A phenylalanine stands out among the mostly small and aliphatic side chains on the strands that form this binding site. It belongs to a LuxR family transcriptional regulator from Pseudomonadota, possibly a single domain of it, and our binder is a helical miniprotein of 63 residues. Every structure and outcome here comes from computation, and none from measurement.

Target: MKWLSSTLVAISLALAGPAYSEPIGHSGLIGKWAVDVSRLPIPAEVRPKSVSVTFAEAEGGRLFTRVEVVDPNGAVLYAESVAELNGTPVVVKGNLEADTAAVSMPAPGVLVMQLSRAGVPGSTRIYTVAADRKSMTETAANFGEDGRPVMRTHQFSRVQ

Starting binder: MKKSEIIGYLIVVAELLSQHEELDQETKDKILEFVVKQFFKFFGDDFSEEEQKNIYYYLKKLL

Co-folded model of the target and the binder:
Amino acid sequence: MKWLSSTLVAISLALAGPAYSEPIGHSGLIGKWAVDVSRLPIPAEVRPKSVSVTFAEAEGGRLFTRVEVVDPNGAVLYAESVAELNGTPVVVKGNLEADTAAVSMPAPGVLVMQLSRAGVPGSTRIYTVAADRKSMTETAANFGEDGRPVMRTHQFSRVQ
Amino acid sequence: MKKSEIIGYLIVVAELLSQHEELDQETKDKILEFVVKQFFKFFGDDFSEEEQKNIYYYLKKLL
């Protein structure tokens, strides 16, 4: 049966390459991550109640990202996107400051995100998952109020 | 936005990468290339093609 032989060849081609890296699912990035807000160097009365980032696998090898900030009054601010890992810009939904995101995963456990607002790049964020997959560092650059670049580092702990 | 502000931002990104203790050099190079490409999508008309290449080459030396 020639169809069966062709099917077996196609199956073999689909299985030819188990040595290449797994995409998002094995990066250690997937899950929910939170900042210990009690350690933020800001007064308690203006301190957010929570700051979290969720990364999830979406269809087609895309990355779902949700950033959520609960302010001192309990109001929820958020940003969501679903992006390919090739730098193609996507719309950011929500009420935080960015309207566009572009994402790349240059290594397992490393994500770079370029955020933009109104066609102007506004923040560069690098997420690095620790080897134990229990902590993640956000290293970020953005333009300050005077137009000078500023750098920030935040430590996240896995909560899911 | 002024050219100097754009270049200054990219220098800060390169310095951040060069000092990053957890990333290997290949990963730092890929991140820099990504960020520079994203920035010149918006500001490329402010820089000649030669200037863009010279800026990228300079930034890569900081890594």

That phenylalanine is the target's F143. Each mutant carries edits to the binder and is compared with the parent, the best design so far.

Problem: Is it true that K30L/I31M would leave binding unaffected?

Solution: No, predicted binding drops, and the parent stays. Both helix 2 positions still touch target P106. M31 keeps target V112 and I126 and adds V110, which binder T27 loses. These small exchanges don't explain the drop.

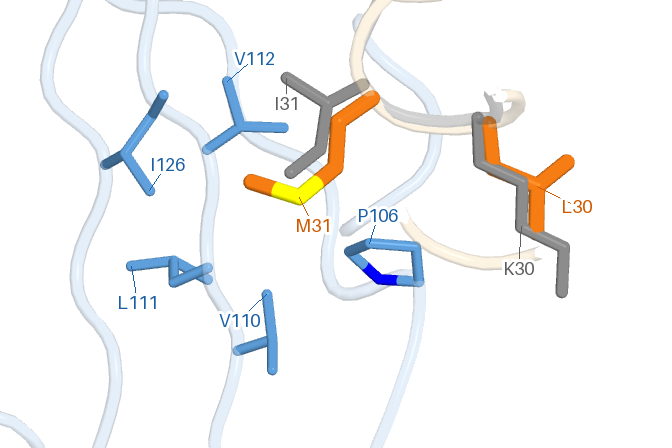
K30L/I31M near target P106, V110, V112 and I126, with old side chains gray, new ones orange and target residues blue. In every panel, a dashed line is a polar contact in that particular model; the text counts only contacts that most of the models share.

Problem: What is your best estimate: does E5K/F39K strengthen, weaken or preserve binding?

Solution: It weakens binding greatly, by this estimate, and is discarded. Position 5 in helix 1 only grazes the target either way. In helix 2, F39 lies against target Q114, P121 and F143, whereas K39 hydrogen-bonds to Q114 and keeps P121 but loses F143. Replacing a ring with a charge in this largely nonpolar spot is the likelier cost, though the edits aren't separated.

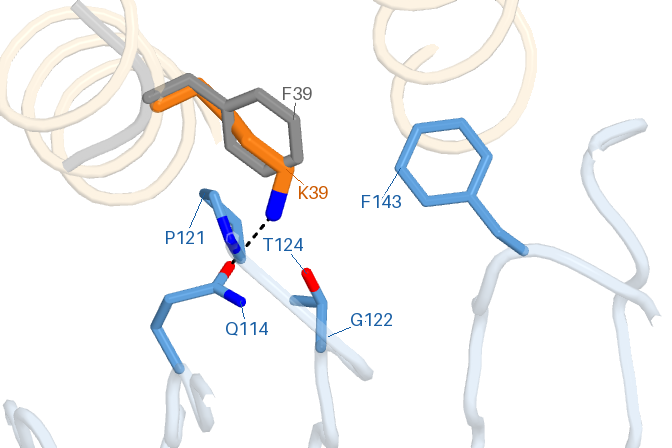
F39K with target Q114, P121 and F143.

Problem: Would S48T be a stronger or a weaker candidate for binding?

Solution: Neither; it is predicted to be about equivalent, so the parent stays. Neither serine nor threonine at this loop position holds a lasting contact with the target.

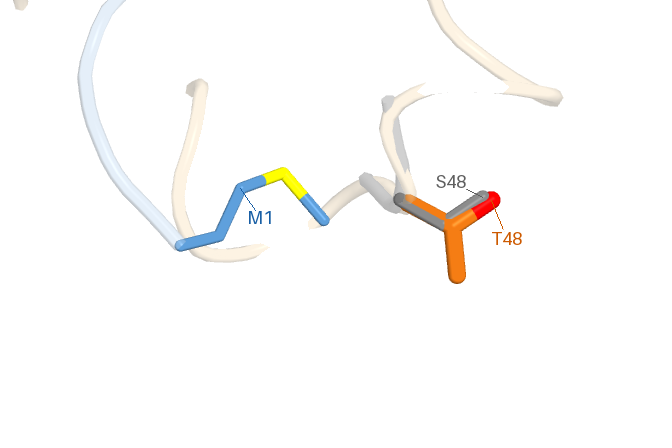
S48T with target M1, the old binder laid onto the new pose.

Problem: Is it true that H20K/E49K would leave binding unaffected?

Solution: No, predicted binding rises, and this mutant becomes the parent. In the loop after helix 1, H20 rests against target T128, while the longer, flexible K20 hydrogen-bonds to target T139. Binder L17 and F42 also pick up target I126 and S116, respectively. Position 49 in helix 3 stays off the interface, so the new bond is a plausible cause, although the gain belongs to the pair.

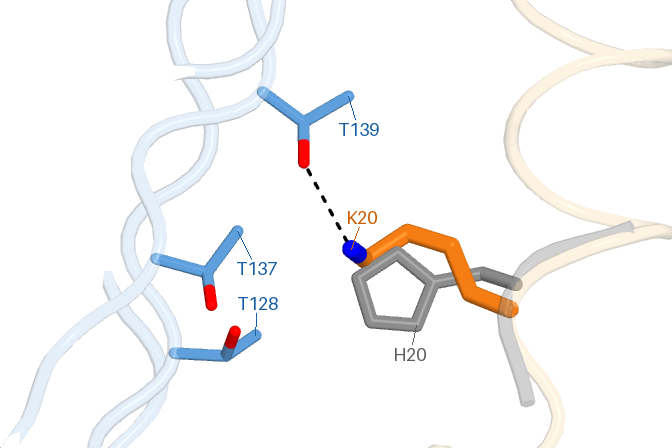
H20K with target T128, T137 and T139.

Problem: By your best estimate, does F34L strengthen, weaken or preserve binding?

Solution: It weakens predicted binding sharply and is dropped. From helix 2, F34 spreads over target G87, A102, V103, S104 and V112. Leucine reaches only S104 and P106, and binder F39 loses target Q114. Being hydrophobic seems insufficient here: a patch of small residues probably needs a broad, flat ring to cover it.

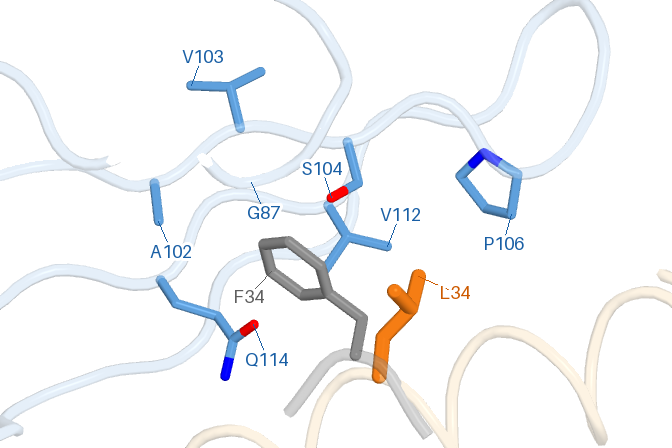
F34L with target G87, A102, V103, S104, P106 and V112.

Problem: Would F34M make a stronger or a weaker candidate?

Solution: Much weaker, the prediction says, so F34 stays. Methionine leaves the ring's whole patch and touches only target P106, while binder T27 and I31 lose contacts too. A long, flexible chain apparently cannot stand in for the aromatic face either.

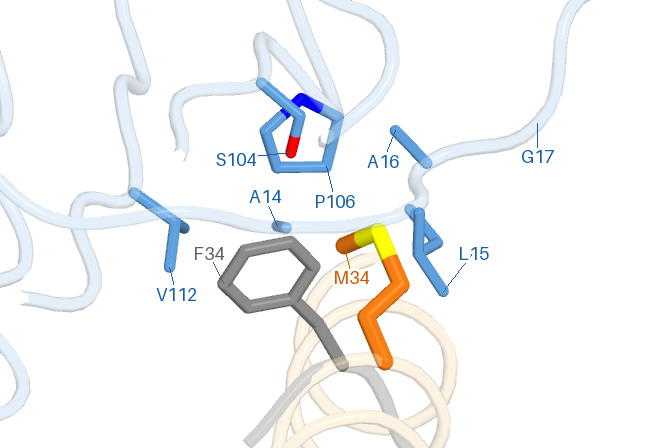
F34M with target S104, P106 and V112, along with A14 through G17.

Problem: Is it true that L16I would leave binding unaffected?

Solution: Yes, predicted binding is essentially unaffected, and the parent is kept. Both isomers reach from helix 1 to target T139 and M151. Nearby, binder K20 settles against T139 and binder V12 loses M151. The spot seems to accept either branching pattern.

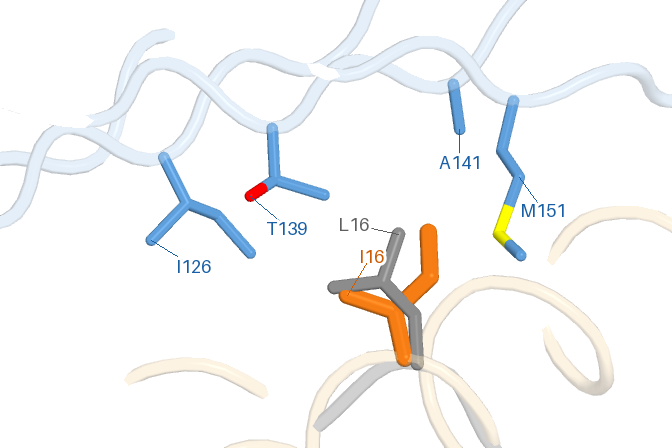
L16I with target T139 and M151, the old binder laid onto the new pose.

Problem: Would you estimate that K20D strengthens, weakens or preserves binding?

Solution: It weakens binding, by this estimate, so K20 stays. Aspartate loses the hydrogen bond to target T139 and finds no stable replacement, and binder L17 loses target I126. The short acidic side chain probably cannot span the gap, which supports a real role for the lysine.

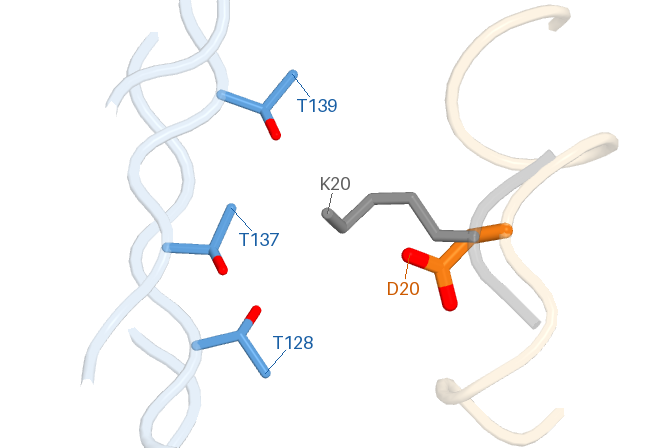
K20D with target T128, T137 and T139.

Problem: Would F34W/V35S be a stronger or a weaker candidate?

Solution: Weaker, as modelled, and it is set aside. Tryptophan covers the phenylalanine's patch and extends to target M113 and Q114. Next door in helix 2, V35 sits against target T124, while serine only brushes T124 and V112. Binder Q38 also loses its hydrogen bond to the backbone of target G87. The bulkier ring may disturb its neighbours, or the valine may be missed; this pair can't tell us which.

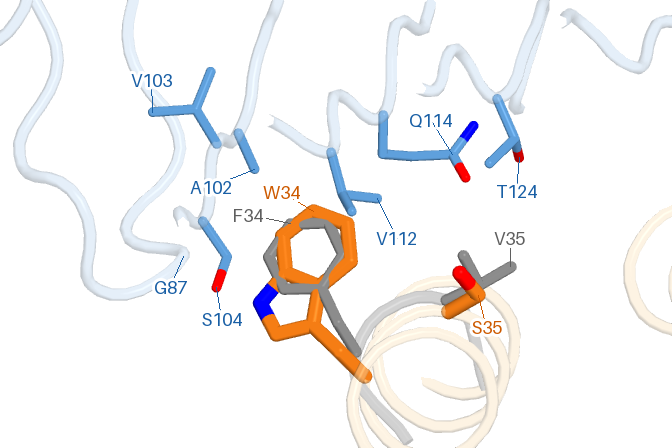
F34W/V35S with target G87, A102, S104, V112, Q114 and T124.

Problem: Is it true that Y9L/T27F would leave binding unaffected?

Solution: No, predicted binding falls steeply, and the parent stands. In helix 1, Y9 hydrogen-bonds to target T124 and the backbones of G122, T124 and A141, and lies against A141, N142 and F143. In helix 2, T27 nestles against target P106, A107 and V110. The mutant cannot be placed on the target reliably, so its contacts are unknown. Losing the tyrosine's bonds or crowding the threonine's spot could each be responsible.

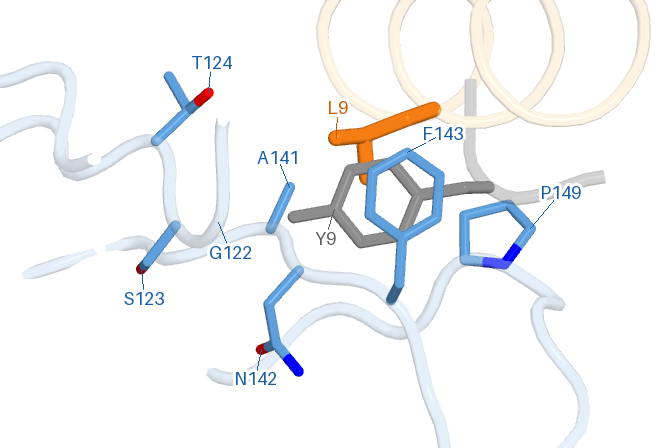
Y9L with target G122, T124, A141, N142 and F143.

Problem: What is your best estimate: does K20Y/F34S strengthen, weaken or preserve binding?

Solution: It weakens binding greatly, by this estimate, and is not kept. Y20 skims target T128, T137 and T139 without the lysine's hydrogen bond. S34 bonds to target S104 and touches P106 but leaves most of the ring's patch, and the binder shifts position. Both edits remove something useful, though the earlier single edits suggest that losing F34 costs more.

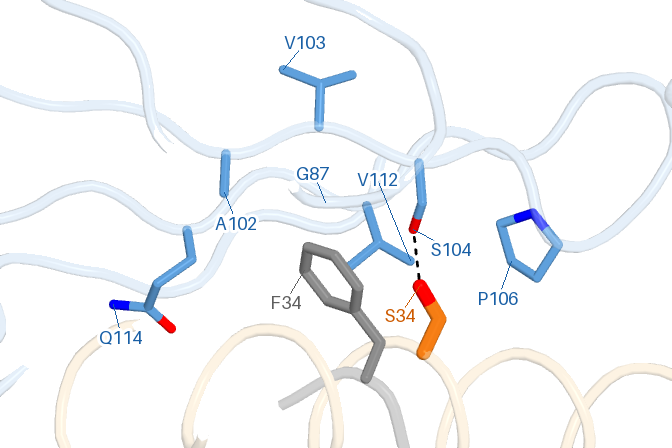
F34S with target G87, A102, V103, S104, P106 and V112.

Problem: Would V12F be a stronger or a weaker candidate?

Solution: Stronger, by prediction, and it becomes the parent. From helix 1, valine reaches target P149 and M151; phenylalanine keeps both and adds A141 and V150. Binder Y9 gains target P149 but gives up its bond to the T124 backbone, and binder L17 loses target I126. The larger ring likely fills nonpolar space that valine left open, outweighing those losses.

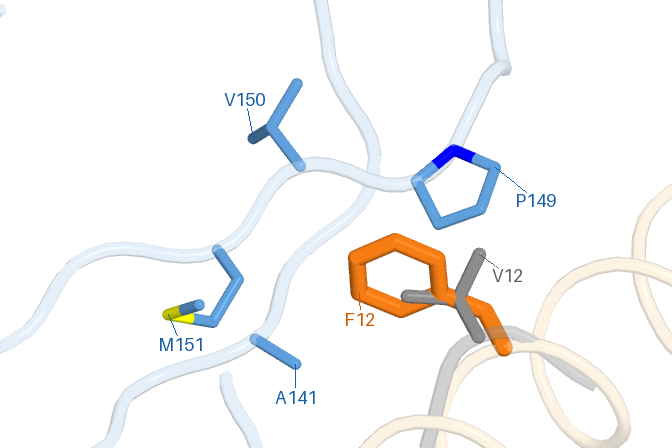
V12F with target A141, P149, V150 and M151.

Problem: Is it true that F42M would leave binding unaffected?

Solution: Yes, essentially, in the prediction, so the parent stays. Late in helix 2, F42 touches target S116, G119 and P121, and methionine retains only P121. That suggests the proline contact is enough here, and that this ring is more dispensable than binder F34.

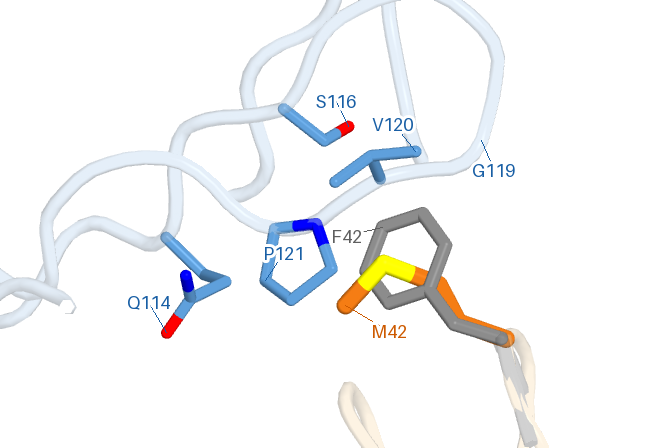
F42M with target S116, G119 and P121.

Problem: With F12 in place, would you estimate that L16I strengthens, weakens or preserves binding?

Solution: It preserves binding, by this estimate, and is not adopted. Isoleucine keeps target M151 but now loses T139, which binder K20 leans against, perhaps making up the difference.

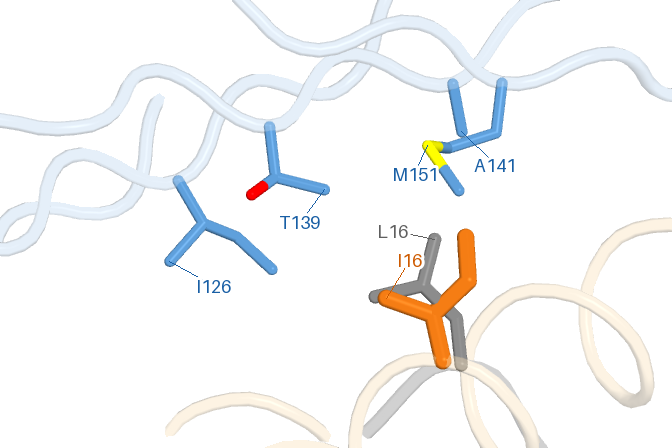
L16I with target I126, T139, A141 and M151.

Problem: Would Y9V be a stronger or a weaker candidate?

Solution: Weaker, as computed, so Y9 stays. Valine still touches target F143 and P149, but loses contact with A141 and N142, along with the hydrogen bonds to T124 and the A141 backbone. The site appears to reward tyrosine's combination of a ring for packing and a hydroxyl for bonding, which neither valine nor leucine offers.

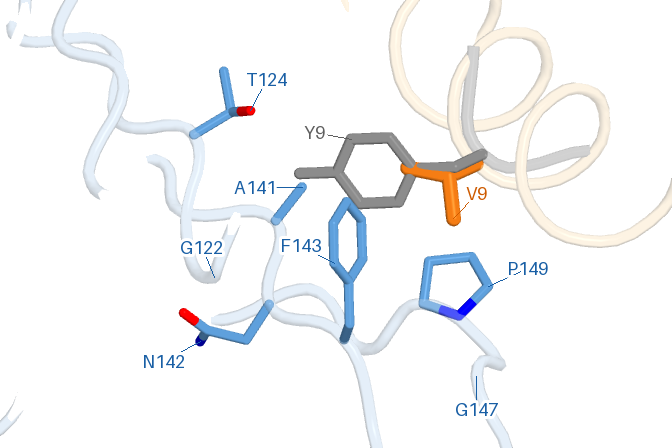
Y9V with target T124, A141, N142, F143 and P149.

Problem: Is it true that L16I/F42M would leave binding unaffected?

Solution: Yes, predicted binding is about the same, and the parent remains. As in the single mutants, I16 keeps only target M151 and M42 only target P121. Binder K20 and Q38 add contacts with target T139 and A102, respectively. The edits are tolerated together as well as apart.

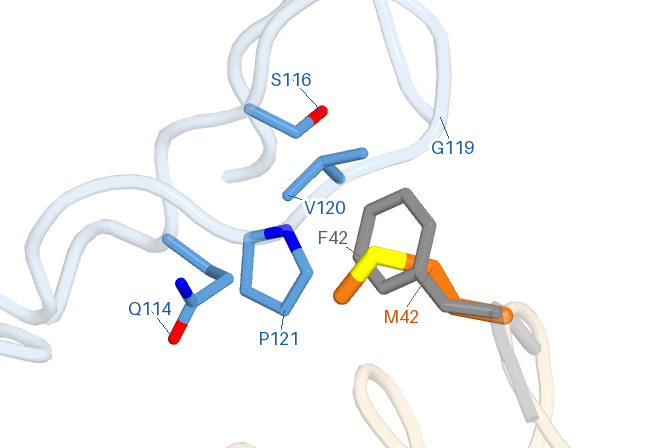
F42M with target Q114, S116, G119 and P121.

Problem: By your best estimate, does I11E/K37D strengthen, weaken or preserve binding?

Solution: It preserves predicted binding, and the parent is retained. Position 11 in helix 1 and position 37 in helix 2 have no lasting target contact before or after, which probably explains why the new negative charges matter so little.

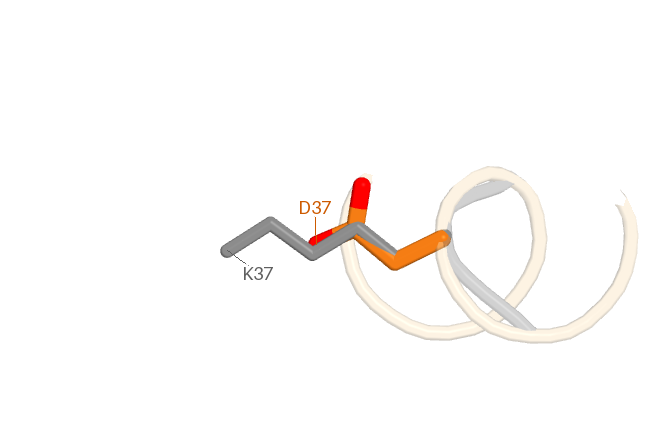
K37D, with no target residue close enough to be drawn.

The best design carries V12F/H20K/E49K. It is predicted to bind better than the starting binder, with a confidently modelled interface.

Final binder: MKKSEIIGYLIFVAELLSQKEELDQETKDKILEFVVKQFFKFFGDDFSKEEQKNIYYYLKKLL

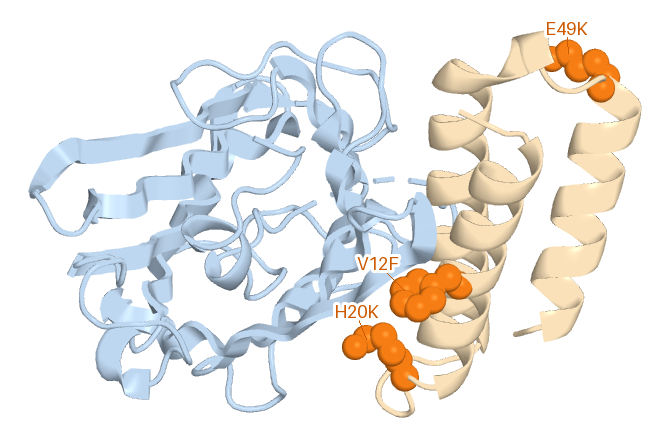
The final complex, with the target pale blue, the binder pale orange and side chains that differ from the start as orange spheres.

So what does this target want? The predictions favor aromatic side chains laid across its strands. Binder position 34 does best with phenylalanine over the target patch around A102, S104 and V112. Position 9 favors tyrosine, bonding to target T124 and A141 beside F143, and position 12 favors phenylalanine over valine against target P149 through M151. Lysine suits position 20, where it reaches target T139. Binder T27, I31, V35 and F39 also line the interface and are sensible to keep, though each was changed only alongside another edit.

There is more freedom at binder position 16, which accepts leucine or isoleucine, at 42, which accepts phenylalanine or methionine, and at the off-interface positions 11, 37 and 48. The predictions argue against non-aromatic residues at 34, small aliphatic ones at 9, aspartate at 20 and, less certainly, lysine at 39. In these models, a new hydrogen bond does not rescue a mutant that has given up an important ring.